The target was the beta subunit of methionyl-tRNA synthetase from the Microgenomates group.

Target sequence: MDTVTFQEFQKLNIRVGTIKHVSLPEGSEKLYRLKVDCGEEWGVRIVFAGIKNFYSQEELMGKQIVVLVNLASKKFFNEESGGMLLAADEDGRPIFLQPEKPVKNGVKVR

Starting minibinder: STREEEEDALFAELEAEFNREAAAVLASFSPEELARLSNPTLEAKFNEIAARVYARYAGEFAEGMRPYVRVRRDAQGKVELTIGLVQDR

In silico complex, binder last:
């Protein structure tokens, strides 16, 4: 098993954000397109997540989630992603990681 | 895109308008009433308000777009409202 140094971990820019817009891209079977408010410093982030089969749009809207904002960008539907949400993977079921209580958008997760 | 930038600006206006109306409505409840009401009950009420505010922007947002309001309570039990958008198609 490969280990990670603290310095390597510190490269990850992990923030709390609030889902403000949920849409299903044209032709998408499983990916939602989320706009996530990560606060003034990190802005609104476009995040694609393969969670459509597990959550309605209403269930997602307004939730606080954990976002890695400095993941190397990847294209989905000809659009660059601005981050990746973090979830517990319970046998293929994505269970969100969330702050226990509401926090400011953009607070760091360390 | 330019269209999405315009919608974002319109949503910021809509959000400010919703927040003003919602604050007035929240102030009309006693603390005892707010403590009794469930989050789903409050969400239904504020989603009705959001729909009325959104209707003032008829034709300005993409087809299939609609507002949604989530109610949360902070550590002190204070009601917090978040309005956002969901889009069916």
């Amino acid at each position: 098993m490969d280990t990670v140094t603290f310095q390597e971990f510190q490269k990850l820019n992990i923030r709390v954000g609030t889902i403000k817009h949920v849409s299903l891209p044209e032709g998408s079977e499983k990916l939602y397109r989320l706009k996530v408010d990560c606060g003034e410093e990190w802005g609104v982030r476009i995040v694609f997540a393969g969670i459509k089969n597990f959550y309605s749009q209403e269930e997602l809207m307004g939730k606080q989630i954990v976002v890695l904002v400095n993941l190397a960008s990847k294209k989905f539907f000809n659009e660059e992603s601005g981050g990746m949400l973090l979830a517990a993977d319970e046998d293929g079921r994505p269970i969100f990681l969330q702050p226990e209580k509401p926090v400011k958008n953009g607070v760091k997760v360390r | 895109s330019t269209r999405e930038e315009e919608e974002d600006a319109l949503f910021a206006e809509l959000e400010a308008e919703f927040n003003r109306e919602a604050a007035a409505v929240l102030a009309s409840f006693s603390p005892e009433e707010l403590a009794r009401l469930s989050n789903p009950t409050l969400e239904a009420k504020f989603n009705e308000i959001a729909a009325r505010v959104y209707a003032r922007y008829a034709g300005e947002f993409a087809e299939g777009m609609r507002p949604y309001v989530r109610v949360r309570r902070d550590a002190q039990g204070k009601v917090e409202l978040t309005i956002g958008l969901v889009q069916d198609r």

All structures and binding outcomes here were predicted from modelled interfaces, not measured.

## Variant 1: positions 72 and 86

R72->M + V86->S altered both strands of the starting binder, the first parent sequence. R72, on strand 1, had rested against target Q64, and V86, on strand 2, against target Q57 and M61. There was reason to expect much weaker binding. M72 reached target P102, while S86 kept only Q57, and a salt bridge and a backbone hydrogen bond disappeared elsewhere. Small, polar serine probably covered M61 poorly, though neither edit was tested alone.

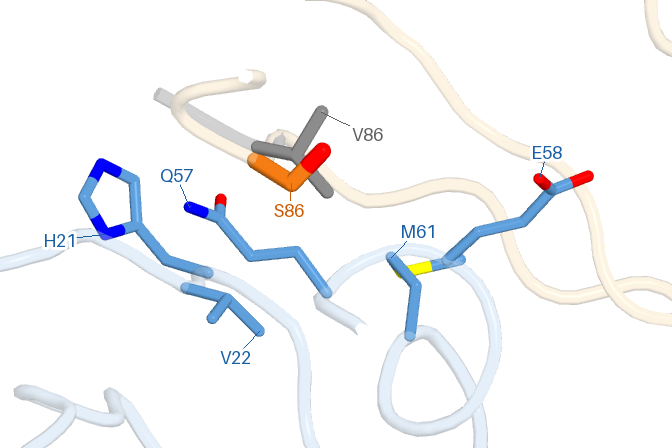
V86->S near target Q57 and M61, with the old side chain gray, the new one orange and target residues blue. Dashes in these pictures mark polar contacts in a single prediction; the text follows the consensus of the predictions, so the two can differ.

## Variant 2: positions 66 and 83

R66->K + I83->R replaced a strand 1 arginine paired with target E58 and a strand 2 isoleucine whose backbone bonded to target K20. Where these edits were made, predicted affinity fell steeply. No reliable bound structure emerged, so repulsion between R83 and target K20 remained a conjecture.

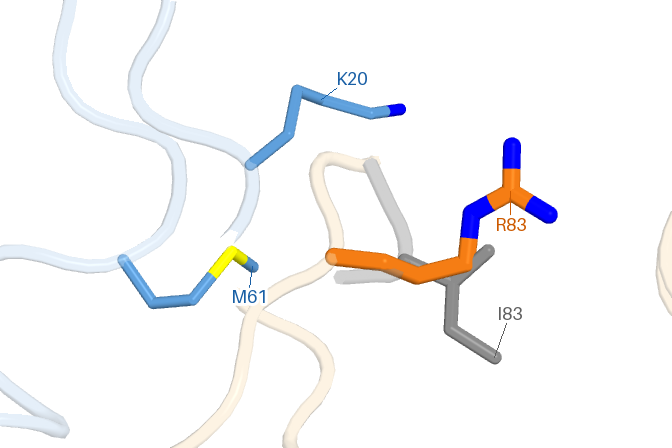
I83->R, overlaid on the parent pose, near target K20 and M61.

## Variant 3: positions 66 and 86

R66->Y + V86->L changed the partner of target E58 and the valine lying against target Q57 and M61. With these edits, the binder's modelled hold loosened greatly. Its placement was uncertain, but tyrosine could not supply arginine's charge, and leucine may have fitted the valine's space badly.

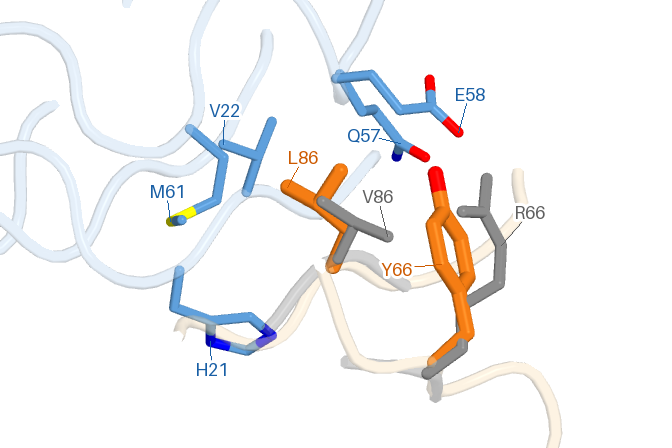
V86->L + R66->Y, overlaid on the parent pose, near target Q57, E58 and M61.

## Variant 4: positions 8 and 83

D8->E + I83->L lengthened a helix 1 acid paired with target K35 and reshaped the residue whose backbone bonded to target K20. The variant was predicted to bind more weakly than the parent sequence. L83 kept that bond and binder F11 gained contact with K20, but E8 only grazed K35. The lost salt bridge may have been the cost.

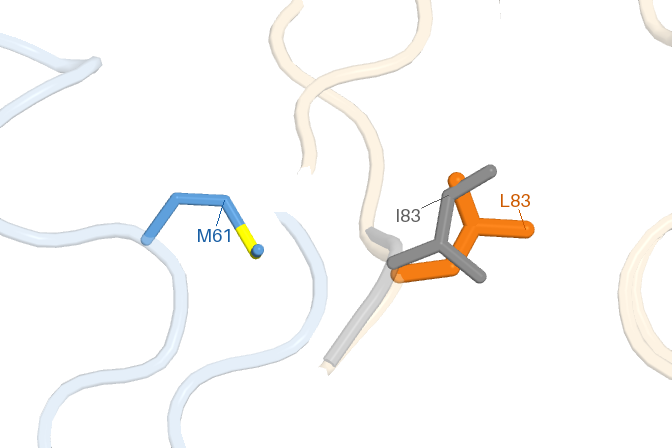
I83->L beside target M61.

## Variant 5: positions 8 and 70

D8->L + R70->H removed the same acid and a strand 1 arginine hydrogen-bonded to the target backbone at E58, E59 and M61. For this binder, the pair was computed to be roughly neutral, and it was not kept. L8 met target V44, H70 lay against target M61 and G62, and binder E7 took up a bridge to target K35. These gains plausibly offset the losses.

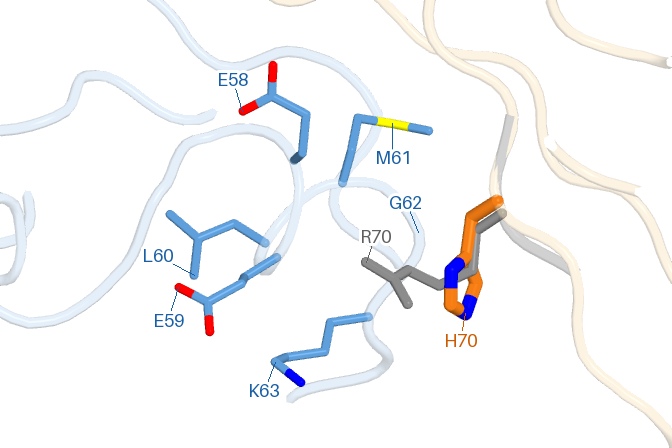
R70->H beside target E58, E59, M61 and G62.

## Variant 6: positions 65 and 80

M65->A + E80->L shortened a strand 1 methionine touching target H21 and replaced a strand 2 glutamate that scarcely reached target P102. The predictions pointed to stronger binding, and this became the parent sequence. A65 had no stable contact, whereas L80 settled against P102. Leucine likely suited the nonpolar proline ring better than a charged group did, although the edits were not separated.

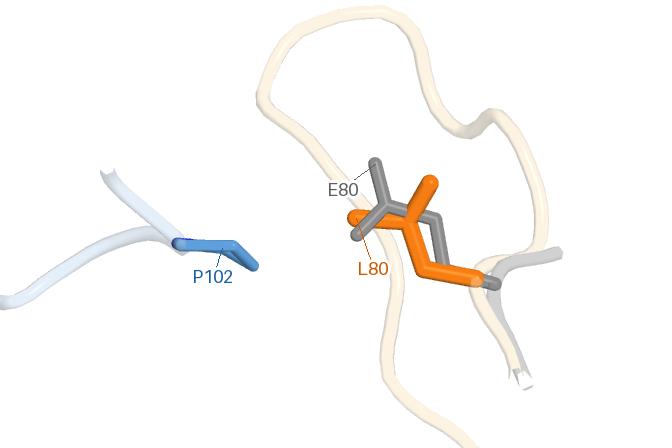
E80->L beside target P102.

## Variant 7: positions 85 and 87

L85->R + Q87->D altered the stretch of strand 2 that paired backbone to backbone with the target, L85 with target K20 and V22, and Q87 with target V22 and L24. Predicted affinity dropped sharply. The complex could not be modelled with confidence; two new charges may have disturbed the strand pairing.

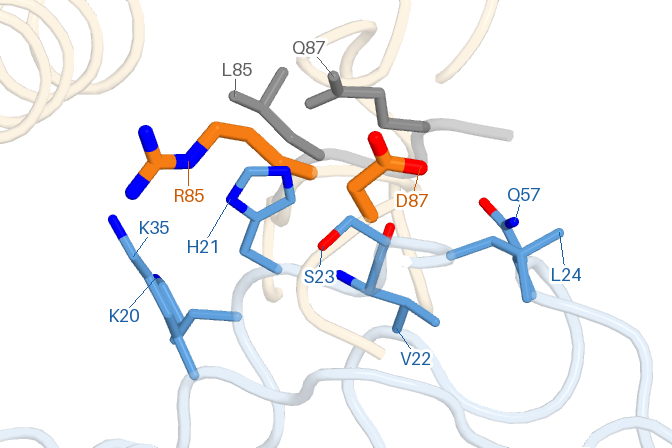
Q87->D + L85->R, overlaid on the parent pose, along target K20 to L24.

## Variant 8: positions 72, 84 and 85

R72->L + G84->V + L85->R involved both strands. R72 had touched target Q64 and P102, G84 had skimmed target K20 and M61, and the L85 side chain had leaned on target H21. With these edits, the expected hold became far looser. No dependable pose was found. Valine may have crowded the strands where glycine left room, but L85->R was also suspect.

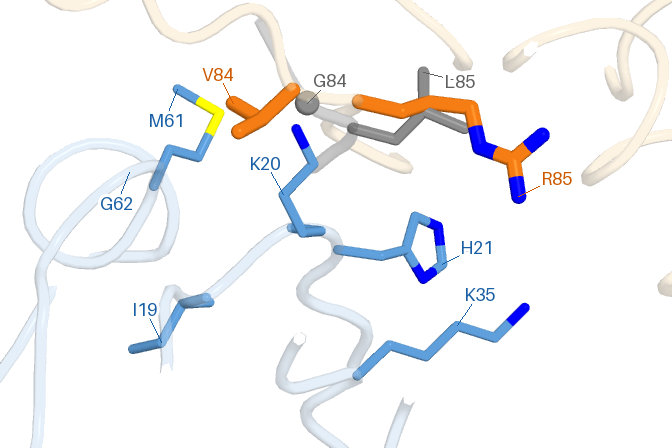
L85->R + G84->V near target K20, H21 and M61.

## Variant 9: positions 82 and 86

T82->S + V86->H changed two strand 2 residues, the first touching target G62 and the second target Q57 and M61. Against the parent sequence, predicted binding was much weaker. The new contacts were unresolved, but serine, leucine and histidine at 86 had now all accompanied large losses, suggesting a site fitted to compact valine.

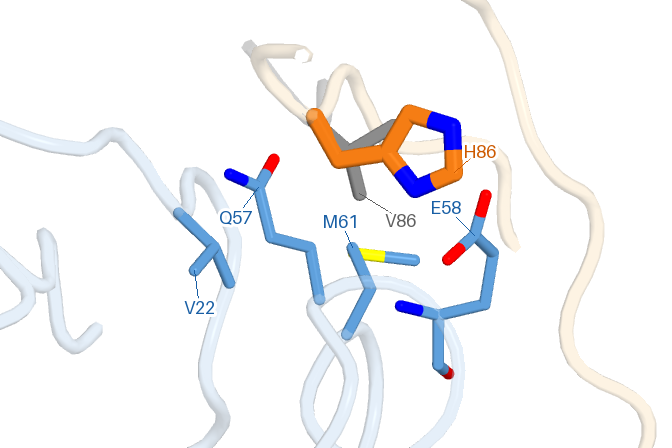
V86->H, overlaid on the parent pose, near target Q57 and M61.

## Variant 10: positions 4, 72 and 80

E4->S + R72->L + L80->E replaced a helix 1 acid bridging target R33 and K35, along with two residues touching target P102. The combination was predicted to hinder binding. L72 still met P102, but E80 hardly reached it, and S4 merely brushed K35. Losing the salt bridges and the L80 contact could each have mattered.

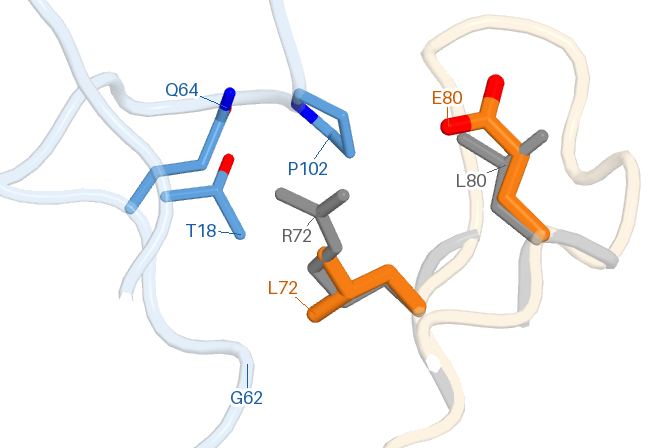
R72->L + L80->E near target Q64 and P102.

## Variant 11: positions 66 and 83

R66->S + I83->D removed the charge paired with target E58 and put an acid where the backbone bonded to target K20. Far weaker binding was to be expected. Without a trustworthy pose, the cause stayed open, though aspartate generally supports a strand less well than isoleucine.

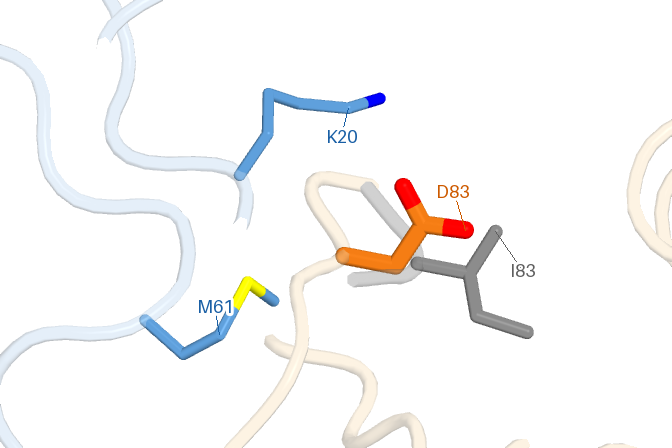
I83->D, overlaid on the parent pose, near target K20 and M61.

## Variant 12: positions 70, 84 and 87

R70->M + G84->S + Q87->L replaced the arginine bonded to the target backbone around E59, the glycine near target K20 and M61, and a glutamine hydrogen-bonded to target H21. Where all three were made, computed affinity plunged. The binder could not be placed reliably. Methionine and leucine lacked the old hydrogen-bonding groups, and serine may have added unwelcome bulk.

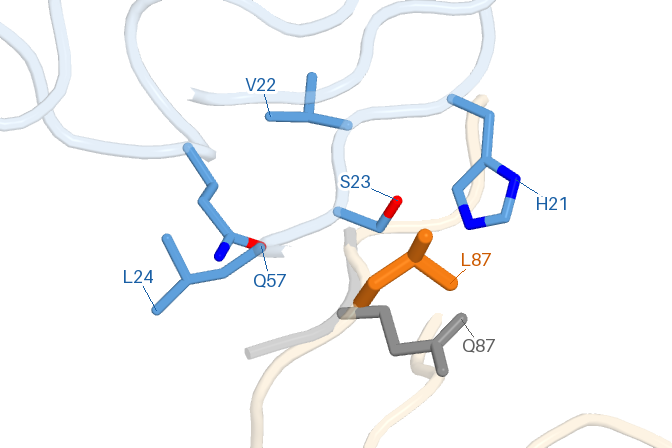
Q87->L, overlaid on the parent pose, near target H21, S23 and L24.

## Variant 13: positions 60, 65 and 74

E60->R + A65->D + D74->Y changed one loop residue and two on strand 1. E60 and A65 had no lasting target contacts, and D74 only grazed target P102. With these edits, the modelled hold tightened, giving a new parent sequence. D65 hydrogen-bonded to target H21 and Y74 lay against P102, while R60 remained unengaged. Carboxylates accept hydrogen bonds from histidine and aromatic rings pack well with proline, so either contact could have helped.

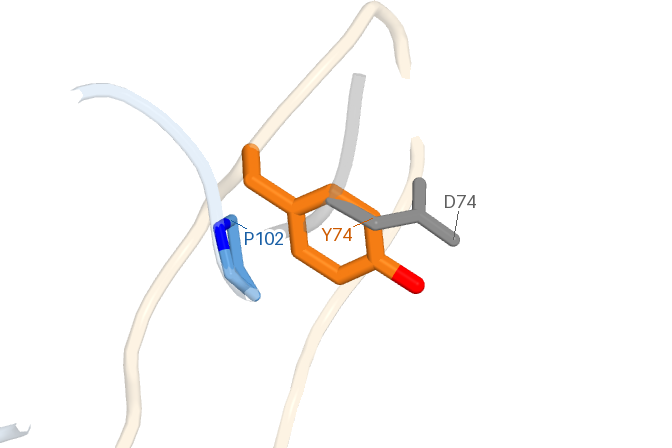
D74->Y beside target P102.

## Variant 14: positions 50 and 68

A50->G + Y68->L altered a helix 3 residue without a target partner and a strand 1 tyrosine resting on target E58 and M61. The variant was predicted to bind more tightly than the parent sequence and replaced it. G50 stayed unengaged and L68 kept both contacts, while a bond to the target E59 backbone passed from binder R70 to R72. The smaller leucine perhaps let its neighbors settle differently, but the contacts did not clearly explain the gain.

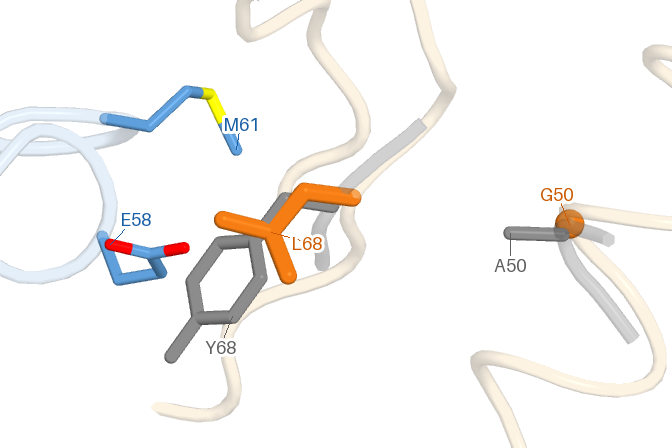
Y68->L + A50->G, shown with target E58 and M61.

## Variant 15: positions 4, 65 and 68

E4->D + D65->T + L68->A changed three contact residues. E4 had engaged target R33, K35 and I46, D65 target H21, and L68 target E58 and M61. For this binder, the edits hindered predicted binding. D4 retained the salt bridges but missed I46, T65 lost the hydrogen bond, and A68 scarcely met M61. Several small losses probably added up.

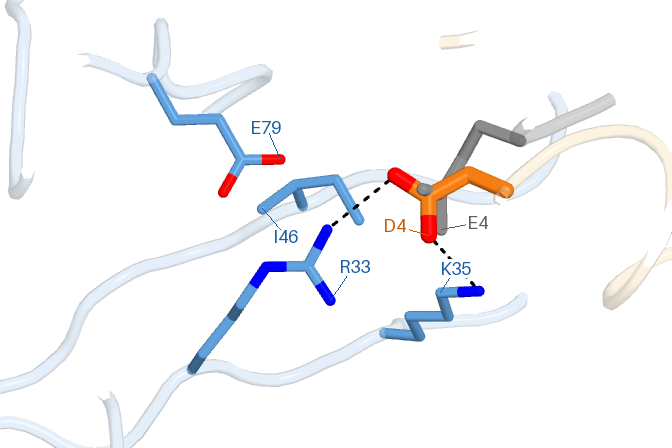
E4->D near target R33, K35, I46 and E79.

## Variant 16: positions 65, 68 and 72

D65->A + L68->I + R72->E changed the partner of target H21, the leucine on target E58 and M61, and an arginine now bonded to the target backbone at E59, M61 and G62. There was reason to expect weaker binding. I68 preserved the packing, but A65 and E72 found no steady partners. Unlike arginine, glutamate could not donate hydrogen bonds to backbone carbonyls, which likely compounded the loss at H21.

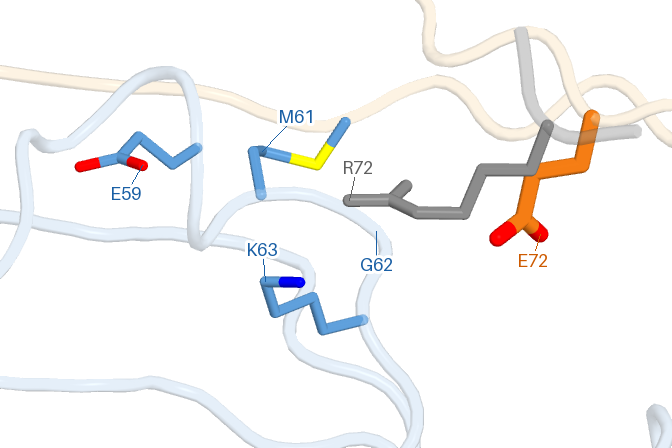
R72->E near target E59, M61, G62 and K63.

## Variant 17: positions 82 and 85

T82->S + L85->V trimmed a carbon from each of two residues, T82 against target K20, M61 and G62, and L85 against target H21. Predicted affinity fell a long way. V85 kept its backbone bonds and H21 contact, but S82 only skimmed its neighbors, and binder D65 lost its bond to H21. The threonine methyl may have supplied important packing, though T82->S never appeared alone.

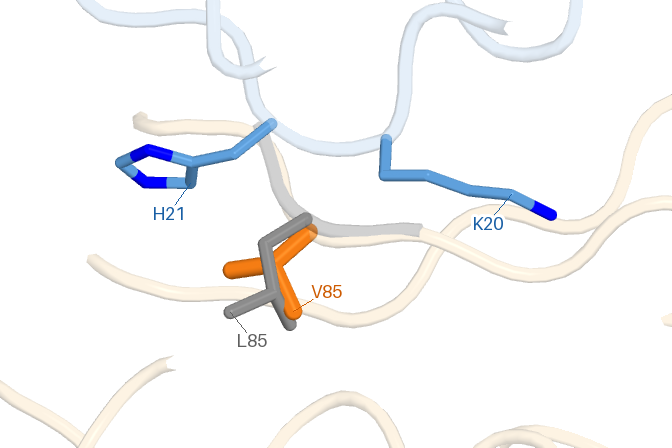
L85->V beside target K20 and H21.

## Variant 18: positions 7 and 87

E7->D + Q87->W shortened a helix 1 acid paired with target K35 and replaced a glutamine bonded to the target L24 backbone. With these edits, the computed hold loosened. D7 hardly reached K35, and W87 maintained pairing with target V22 but lost the L24 bond. Both missing polar contacts plausibly contributed.

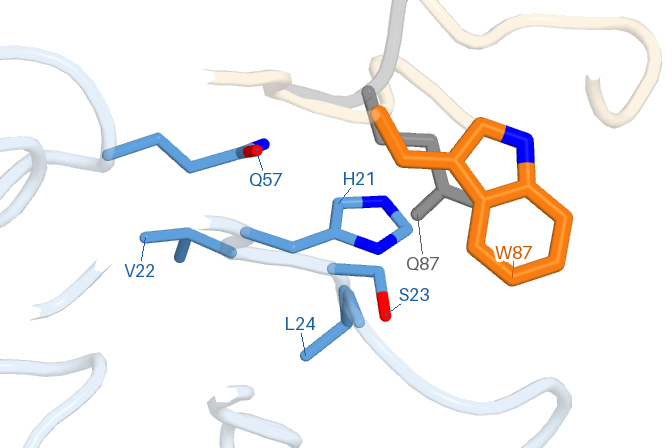
Q87->W near target V22, S23, L24 and Q57.

## The resulting design

Variant 14 was the best overall, with predicted binding far stronger than at the start. It carried A50->G + E60->R + M65->D + Y68->L + D74->Y + E80->L.

Final sequence: STREEEEDALFAELEAEFNREAAAVLASFSPEELARLSNPTLEAKFNEIGARVYARYAGRFAEGDRPLVRVRRYAQGKVLLTIGLVQDR

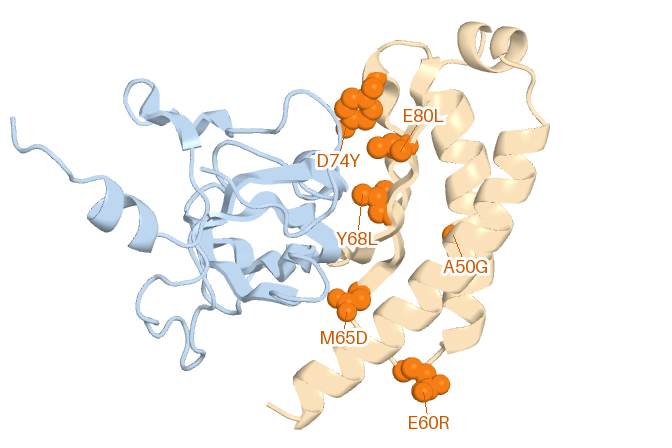
The final complex, with the target pale blue, the binder pale orange and side chains differing from the start as orange spheres.

The predictions favored a binder strand paired with target K20 to V22 through L85 and Q87, supported by threonine at 82, glycine at 84 and valine at 86. On the neighboring strand, they favored a hydrogen-bond acceptor at 65 for target H21, arginine at 66 for target E58, leucine at 68 for target M61, and arginines at 70 and 72 for the target backbone, although histidine at 70 was tolerated in one variant. Tyrosine at 74 and leucine at 80 covered target P102, while helix 1 acids, including glutamates at 4 and 7, complemented the basic patch of target R33 and K35.

Because edits always came in groups, these preferences remained inferences. The predictions argued against shortening those glutamates, placing acids at 72, 74 or 80 and, most strongly, adding charge or changing side-chain size across binder positions 82 to 87.